Mutating an antibody Fv against a HicB family antitoxin

The target was a HicB family toxin-antitoxin system antitoxin from Verrucomicrobiota: MTRKQIKAQAAHYAKFVEWSDEDQCFIGRCPEIMAGGVHGGDEARVYAELCQAVEEMVGLIHTDGHAMPDPLGKKDFSGKFVLRVEPAMHHRLAAKALAAGESLNSFCVKTLVKA

The starting antibody Fv was: VH: QVQLVQSGAEVKKPGASVKVSCKASGYTITKYNIHWVRQAPGQRLEWMGDIDPNIDYTGYNQKFKGRVTITRDTSASTAYMELSSLRSEDTAVYYCARDGGLGLRSWGQGTLVTVSS VL: DIVMTQSPLSLPVTPGEPASISCRSRQSSLLSSFKNSLAWYLQKPGQSPQLLIYKVSNRYSGVPDRFSGSGSGTDFTLKISRVEAEDVGVYYCFQIFSRPVTFGGGTKLEIK

Here is the predicted structure of the unmutated complex.
Amino acid sequence: MTRKQIKAQAAHYAKFVEWSDEDQCFIGRCPEIMAGGVHGGDEARVYAELCQAVEEMVGLIHTDGHAMPDPLGKKDFSGKFVLRVEPAMHHRLAAKALAAGESLNSFCVKTLVKA
Amino acid sequence: QVQLVQSGAEVKKPGASVKVSCKASGYTITKYNIHWVRQAPGQRLEWMGDIDPNIDYTGYNQKFKGRVTITRDTSASTAYMELSSLRSEDTAVYYCARDGGLGLRSWGQGTLVTVSS
Amino acid sequence: DIVMTQSPLSLPVTPGEPASISCRSRQSSLLSSFKNSLAWYLQKPGQSPQLLIYKVSNRYSGVPDRFSGSGSGTDFTLKISRVEAEDVGVYYCFQIFSRPVTFGGGTKLEIK
């Protein structure tokens, strides 16, 4: 793989940098690619180090002849799932949807978007 | 104080399955990964897999070829490791360990699993 | 897979003397970020492993300053400046850069 191809592949993987109160530092992770993470006191530097580590991992996986992990963002989601609620809550949601002039699904989607 | 408390020792026959639990306390389980590591008698530590309990993402050591399933129950603050199709060479102490971004720093006490006919 | 090779496998030491343990991984020569994932563990007899050193050279909280880590590229070292009786156990180097996560073969430190 070329350096450009490695960077393009690495960009598909989800990267997270979060402050840890316990460790008093930022922790960067890329679950699809790395078992561990990177850490440091500077958020931007942690993100840069994470990106570099993921690129190096993509290169290693390729050199070892292993299949690249599918990115989480490429996973197909149907947009359908089942939510089980108490009957009283179901009734309240239905009543609120009716009062708003909406289907139950539309009302719930708008509420979930705000989460 | 962070603690990982594992379920008790198990004796199993070849072909059976075992499920080891790892109850976390002293932190929010979704904040850090949980790893499973085993150690056969007189052998080195061997990594089996990990889980990001926030997004339910798992990674496995290919050596086990789908015999290992790692799960979690965030409401119970517990991670699980299930090993199926047990063989005598699976006799080992099984550890869970928390990855806090600084390495595997909090370890459970270990669970001895003995596989014998 | 990243292979971690430790030496020596057995390390008898007189109390008060220094000890040195080597860890090598050829795969890390192309991985400038590998140092972020290199750690050392001690497993005392009958106990779970405990973290000593992370990120090559950082002592974990509560670890005595007689323990130090160093290295770069493919070669990493754990040093104990003056061995004490409580230091007995098996020492492992460890990488968490890639899956599978791997440990070295271990170095058994004993008082002679």

The site comprised strands and loops from Phe16 to His39 and a helical face bearing Glu49, Glu56, Met57 and Leu60. Numbering is sequential along each chain, and residues not labelled heavy-chain or light-chain are the target's. All structures and outcomes were computational predictions, untested by experiment. Each variant was made from and compared with the incumbent, the best design so far.

The first variant had valine in place of heavy-chain Leu102 and light-chain Ser32, and leucine in place of light-chain Arg99. The modelled interaction got far weaker. The pose shifted, and the new side chains gave up, respectively, packing on Asp23, hydrogen bonds to Gln52 and Glu56, and a hydrogen bond to the Pro31 backbone. Added nonpolar contact with the helix apparently could not compensate.

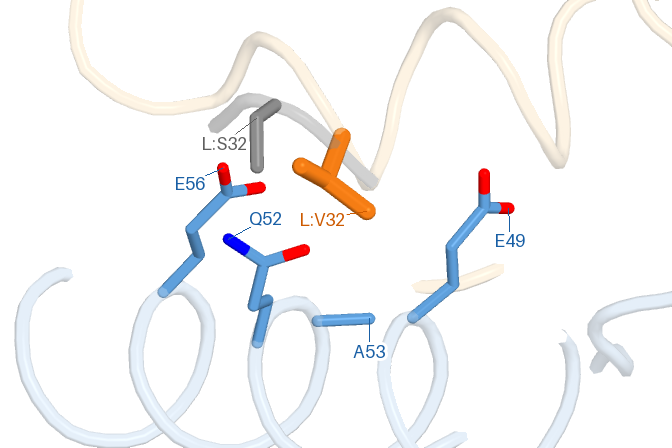
Valine (orange) in place of light-chain Ser32 (gray, overlaid on the new pose), with target Gln52 and Glu56 (blue). Only one of the repeated predictions is pictured each time, with dashes for its possible hydrogen bonds; the text counts only contacts that most of the models share.

Leucine in place of heavy-chain His35, valine in place of heavy-chain Asp50 and tyrosine in place of light-chain Ser32 weakened the modelled interaction. The valine packed on Ala35, but the tyrosine lay against Gln52 and Ala53 without serine's side-chain hydrogen bonds, perhaps suiting that polar surface poorly.

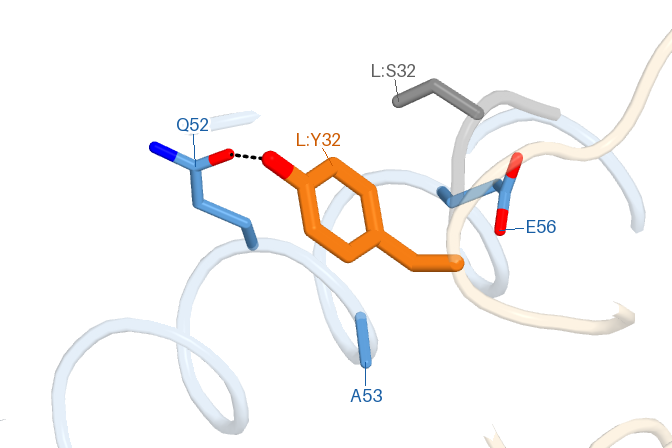
Tyrosine in place of light-chain Ser32, with Gln52, Ala53 and Glu56.

With tyrosine in place of heavy-chain Asp50 and glutamate in place of light-chain Tyr54, the modelled interaction got weaker. The new tyrosine hydrogen-bonded to the Pro31 backbone, but His39 lost both its aromatic packing partner and its hydrogen bond to heavy-chain Gly101.

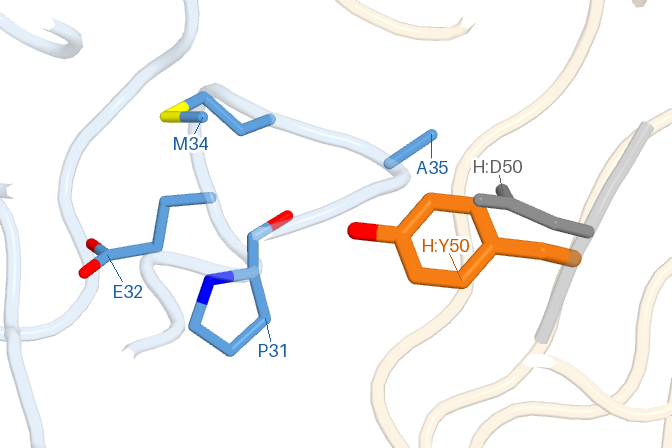
Tyrosine in place of heavy-chain Asp50, with Pro31 and Ala35.

Aspartate in place of heavy-chain Asn33, asparagine in place of heavy-chain Gly100 and threonine in place of light-chain Ser33 left the modelled interaction about the same. A hydrogen bond to Arg29 became a salt bridge, the asparagine bonded to Asp23, and threonine kept serine's bonds to Glu56. Lost bonds to Ser20 and His39 may have offset the gains.

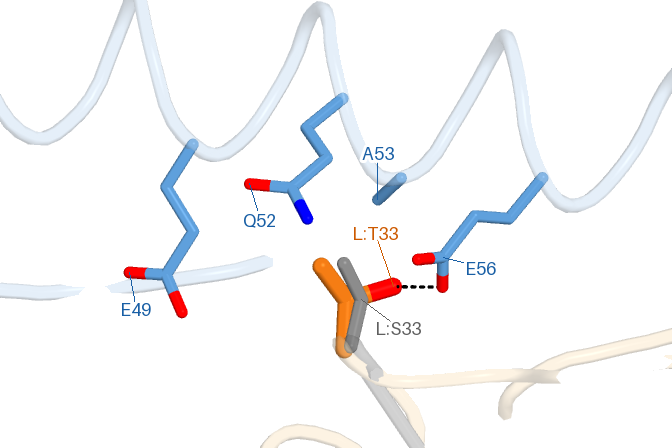
Threonine in place of light-chain Ser33, with Gln52, Ala53 and Glu56.

The next variant had lysine in place of heavy-chain Arg105 and tyrosine in place of light-chain Ser29. The modelled interaction got stronger, and this became the incumbent. Lysine preserved the salt bridges to Glu22 and Asp23. Where serine had made no steady contact, tyrosine covered Glu56, Gly59 and Leu60, and neighbouring light-chain Ser28 bonded to Asp64. The added helix coverage seemed the likelier cause.

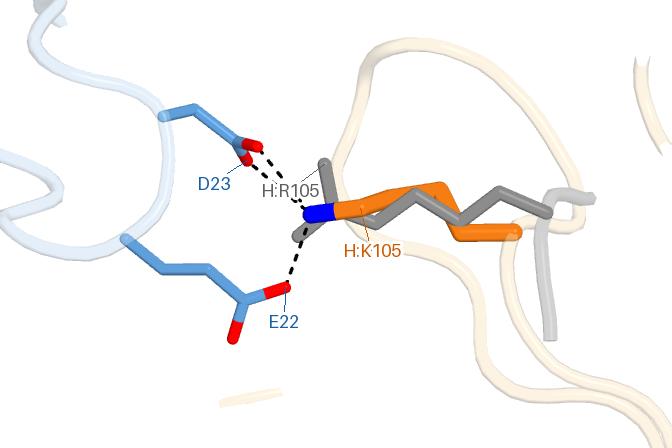
Lysine in place of heavy-chain Arg105, with Glu22 and Asp23.

Lysine in place of light-chain Asn36 and leucine in place of light-chain Phe97 made little difference to the modelled interaction. The lysine exchanged Val38 for Glu49. The leucine kept Met57, trading contact with Met34 and Ala53 for a backbone hydrogen bond to Ala35.

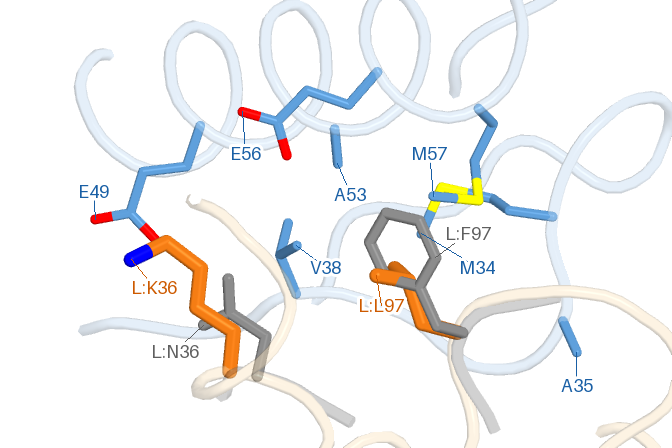
Leucine in place of light-chain Phe97 and lysine in place of light-chain Asn36, with Ala35, Glu49 and Met57.

With lysine in place of heavy-chain Arg98 and glutamine in place of light-chain Ser32, the modelled interaction held steady. The Glu22 salt bridge survived, and glutamine retained only the backbone bond to Glu56, suggesting that serine's hydroxyl was dispensable.

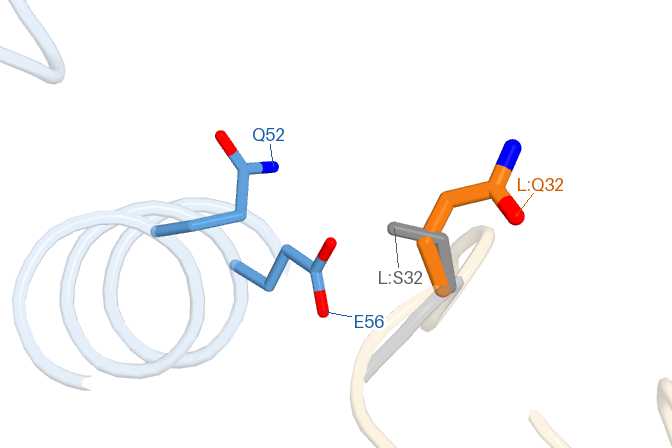
Glutamine in place of light-chain Ser32, with Gln52 and Glu56.

Proline in place of heavy-chain Asn33, histidine in place of heavy-chain Asp52 and leucine in place of light-chain Phe97 strengthened the modelled interaction, giving a new incumbent. The proline and histidine rings packed on Arg29 and Pro31, which their predecessors had only grazed, and heavy-chain Asn54 and Ile55 reached Phe16. Leucine held both methionines and bonded to Ala35 through its backbone. Its earlier appearance had brought no gain, so the heavy-chain mutations probably contributed.

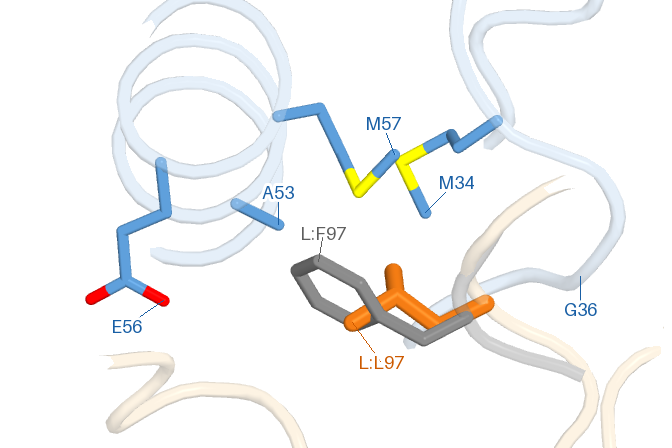
Leucine in place of light-chain Phe97, with Met34 and Met57.

Glutamate in place of heavy-chain Asn54, with lysine in place of both light-chain Ser32 and Asn36, left the modelled interaction essentially unchanged. The glutamate lost Phe16 and Glu18, and the lysines dropped serine's side-chain bonds but reached Glu49. New heavy-chain bonds to Arg29, Gly36 and Gly37 may have balanced the losses.

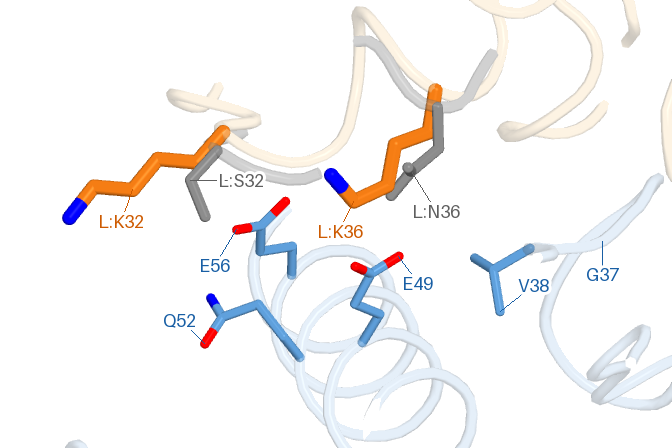
Lysine in place of light-chain Asn36 and Ser32, with Glu49, Gln52 and Glu56.

Next came phenylalanine in place of heavy-chain Tyr57, isoleucine in place of light-chain Leu31 and threonine in place of light-chain Arg99. The modelled interaction got weaker. Phenylalanine and isoleucine preserved the old packing, but threonine lost the bond to the Pro31 backbone, and light-chain Ile96 lost its bond to Gly36. As in the first variant, arginine's long reach to a backbone carbonyl may have been missed.

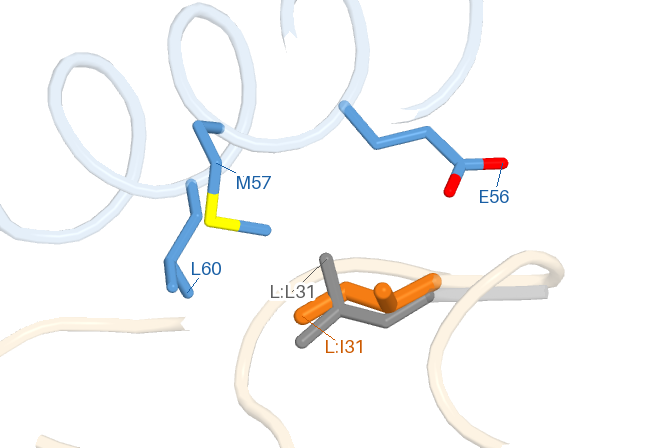
Isoleucine in place of light-chain Leu31, with Glu56, Met57 and Leu60.

Lysine in place of light-chain Ser32 and Asn36, now without other mutations, had no clear effect on the modelled interaction. Contact with Glu49 was again gained as bonds to Gln52, Glu56 and Gly36 were lost. Neither lysine formed a salt bridge, despite the acidic surroundings.

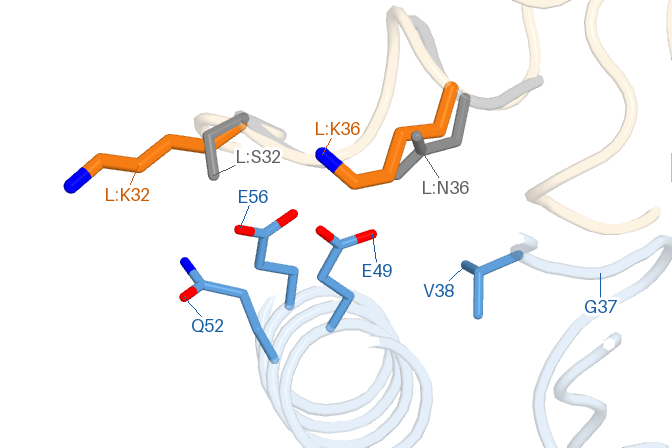
Lysine in place of light-chain Ser32 and Asn36, with Val38, Glu49 and Glu56.

With alanine in place of heavy-chain Gly100 and phenylalanine in place of light-chain Leu31, the modelled interaction stayed level. Alanine, like glycine, only brushed the target around Asp23, while phenylalanine kept Glu56 and exchanged Leu60 for Met57, one hydrophobic partner for another.

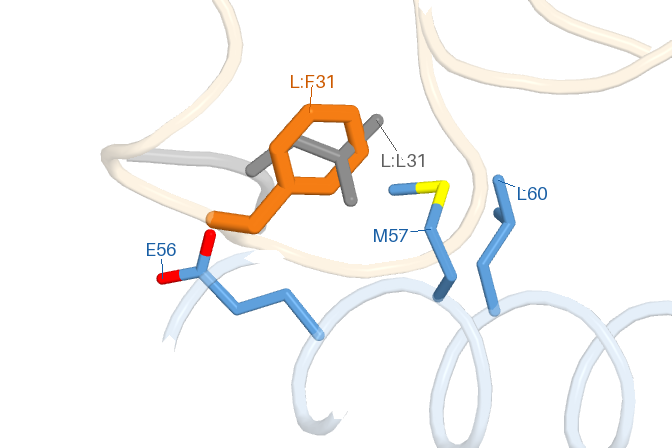
Phenylalanine in place of light-chain Leu31, with Glu56, Met57 and Leu60.

The following variant had glutamate in place of heavy-chain Asn54, leucine in place of heavy-chain Ile55, isoleucine in place of light-chain Leu38 and alanine in place of light-chain Ser98. The modelled interaction remained about the same. Glutamate and isoleucine made no steady contact, and alanine loosened from Met57, but leucine maintained the packing on Phe16, Pro31 and Leu72.

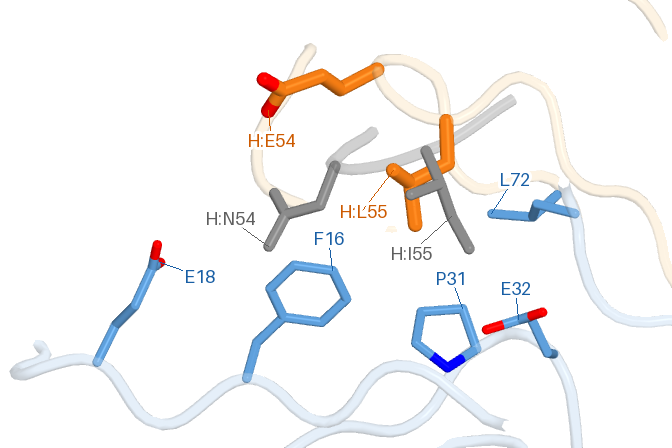
Leucine in place of heavy-chain Ile55 and glutamate in place of heavy-chain Asn54, with Phe16, Glu18 and Pro31.

Leucine in place of heavy-chain Ile55, valine in place of light-chain Leu31 and histidine in place of light-chain Asn36 hardly altered the modelled interaction. Leucine kept Phe16 and Leu72, valine kept Glu56 and Leu60, and histidine settled against Val38. These hydrophobic contacts seemed tolerant of side-chain shape.

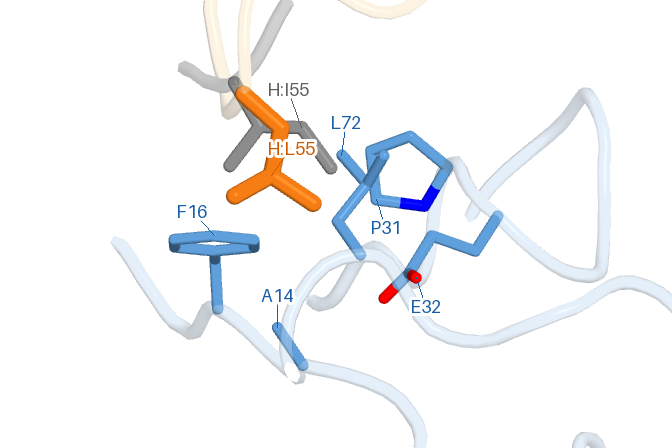
Leucine in place of heavy-chain Ile55, with Phe16, Glu32 and Leu72.

Another variant had arginine in place of heavy-chain Asp50 and light-chain Tyr29, serine in place of heavy-chain Arg98 and leucine in place of heavy-chain Gly101. The modelled interaction got far weaker. Despite new contacts with Ile27 and the Pro31 and Met34 backbone, the pose shifted, losing a Glu22 salt bridge, the tyrosine's helix coverage and packing on Phe16. No single mutation could be blamed.

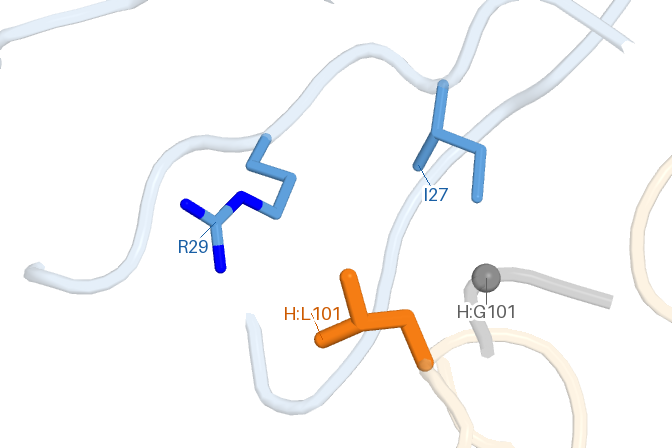
Leucine in place of heavy-chain Gly101, with Ile27 and Arg29.

Threonine in place of heavy-chain Gly100, lysine in place of light-chain Ser32 and Asn36, and alanine in place of light-chain Val101 made the modelled interaction stronger, and this variant became the incumbent. Threonine hydrogen-bonded to Asp23, alanine made no steady contact, and heavy-chain His35 and His52 engaged Ala35. The lysines alone had been neutral, implicating threonine, alanine or both. Asparagine had earlier bonded to Asp23 without net gain, so that bond might not be the whole explanation.

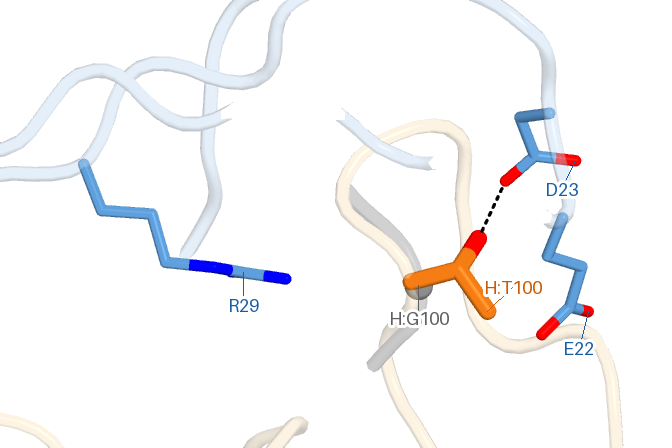
Threonine in place of heavy-chain Gly100, with Glu22, Asp23 and Arg29.

This last incumbent was the best design, with a modelled interaction far stronger than at the start: VH: QVQLVQSGAEVKKPGASVKVSCKASGYTITKYPIHWVRQAPGQRLEWMGDIHPNIDYTGYNQKFKGRVTITRDTSASTAYMELSSLRSEDTAVYYCARDTGLGLKSWGQGTLVTVSS VL: DIVMTQSPLSLPVTPGEPASISCRSRQSYLLKSFKKSLAWYLQKPGQSPQLLIYKVSNRYSGVPDRFSGSGSGTDFTLKISRVEAEDVGVYYCFQILSRPATFGGGTKLEIK

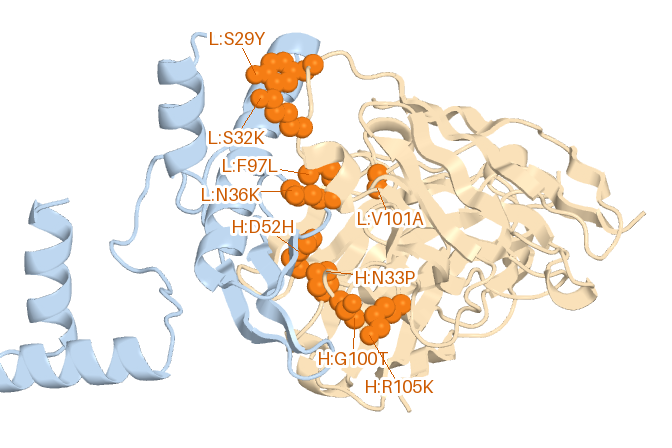
The final complex, with the target pale blue, the binder pale orange and side chains differing from the start as orange spheres.

Overall, the predictions favored positive charges at heavy-chain 98 and 105, facing Glu22 and Asp23, possibly helped by threonine at heavy-chain 100. They favored rings at heavy-chain 33 and 52 against Arg29 and Pro31, and a branched hydrophobe at heavy-chain 55 against Phe16. Along the helix, they favored tyrosine at light-chain 29, hydrophobes at light-chain 31 and 97, and a hydroxyl at light-chain 33 for Glu56. Light-chain 32 accepted serine, glutamine or lysine.

The predictions argued against valine or tyrosine at light-chain 32, and against replacing heavy-chain Asp50, light-chain Tyr54 beside His39, or light-chain Arg99 at the Pro31 backbone. Those mutations always came with others, so each warning remained an inference.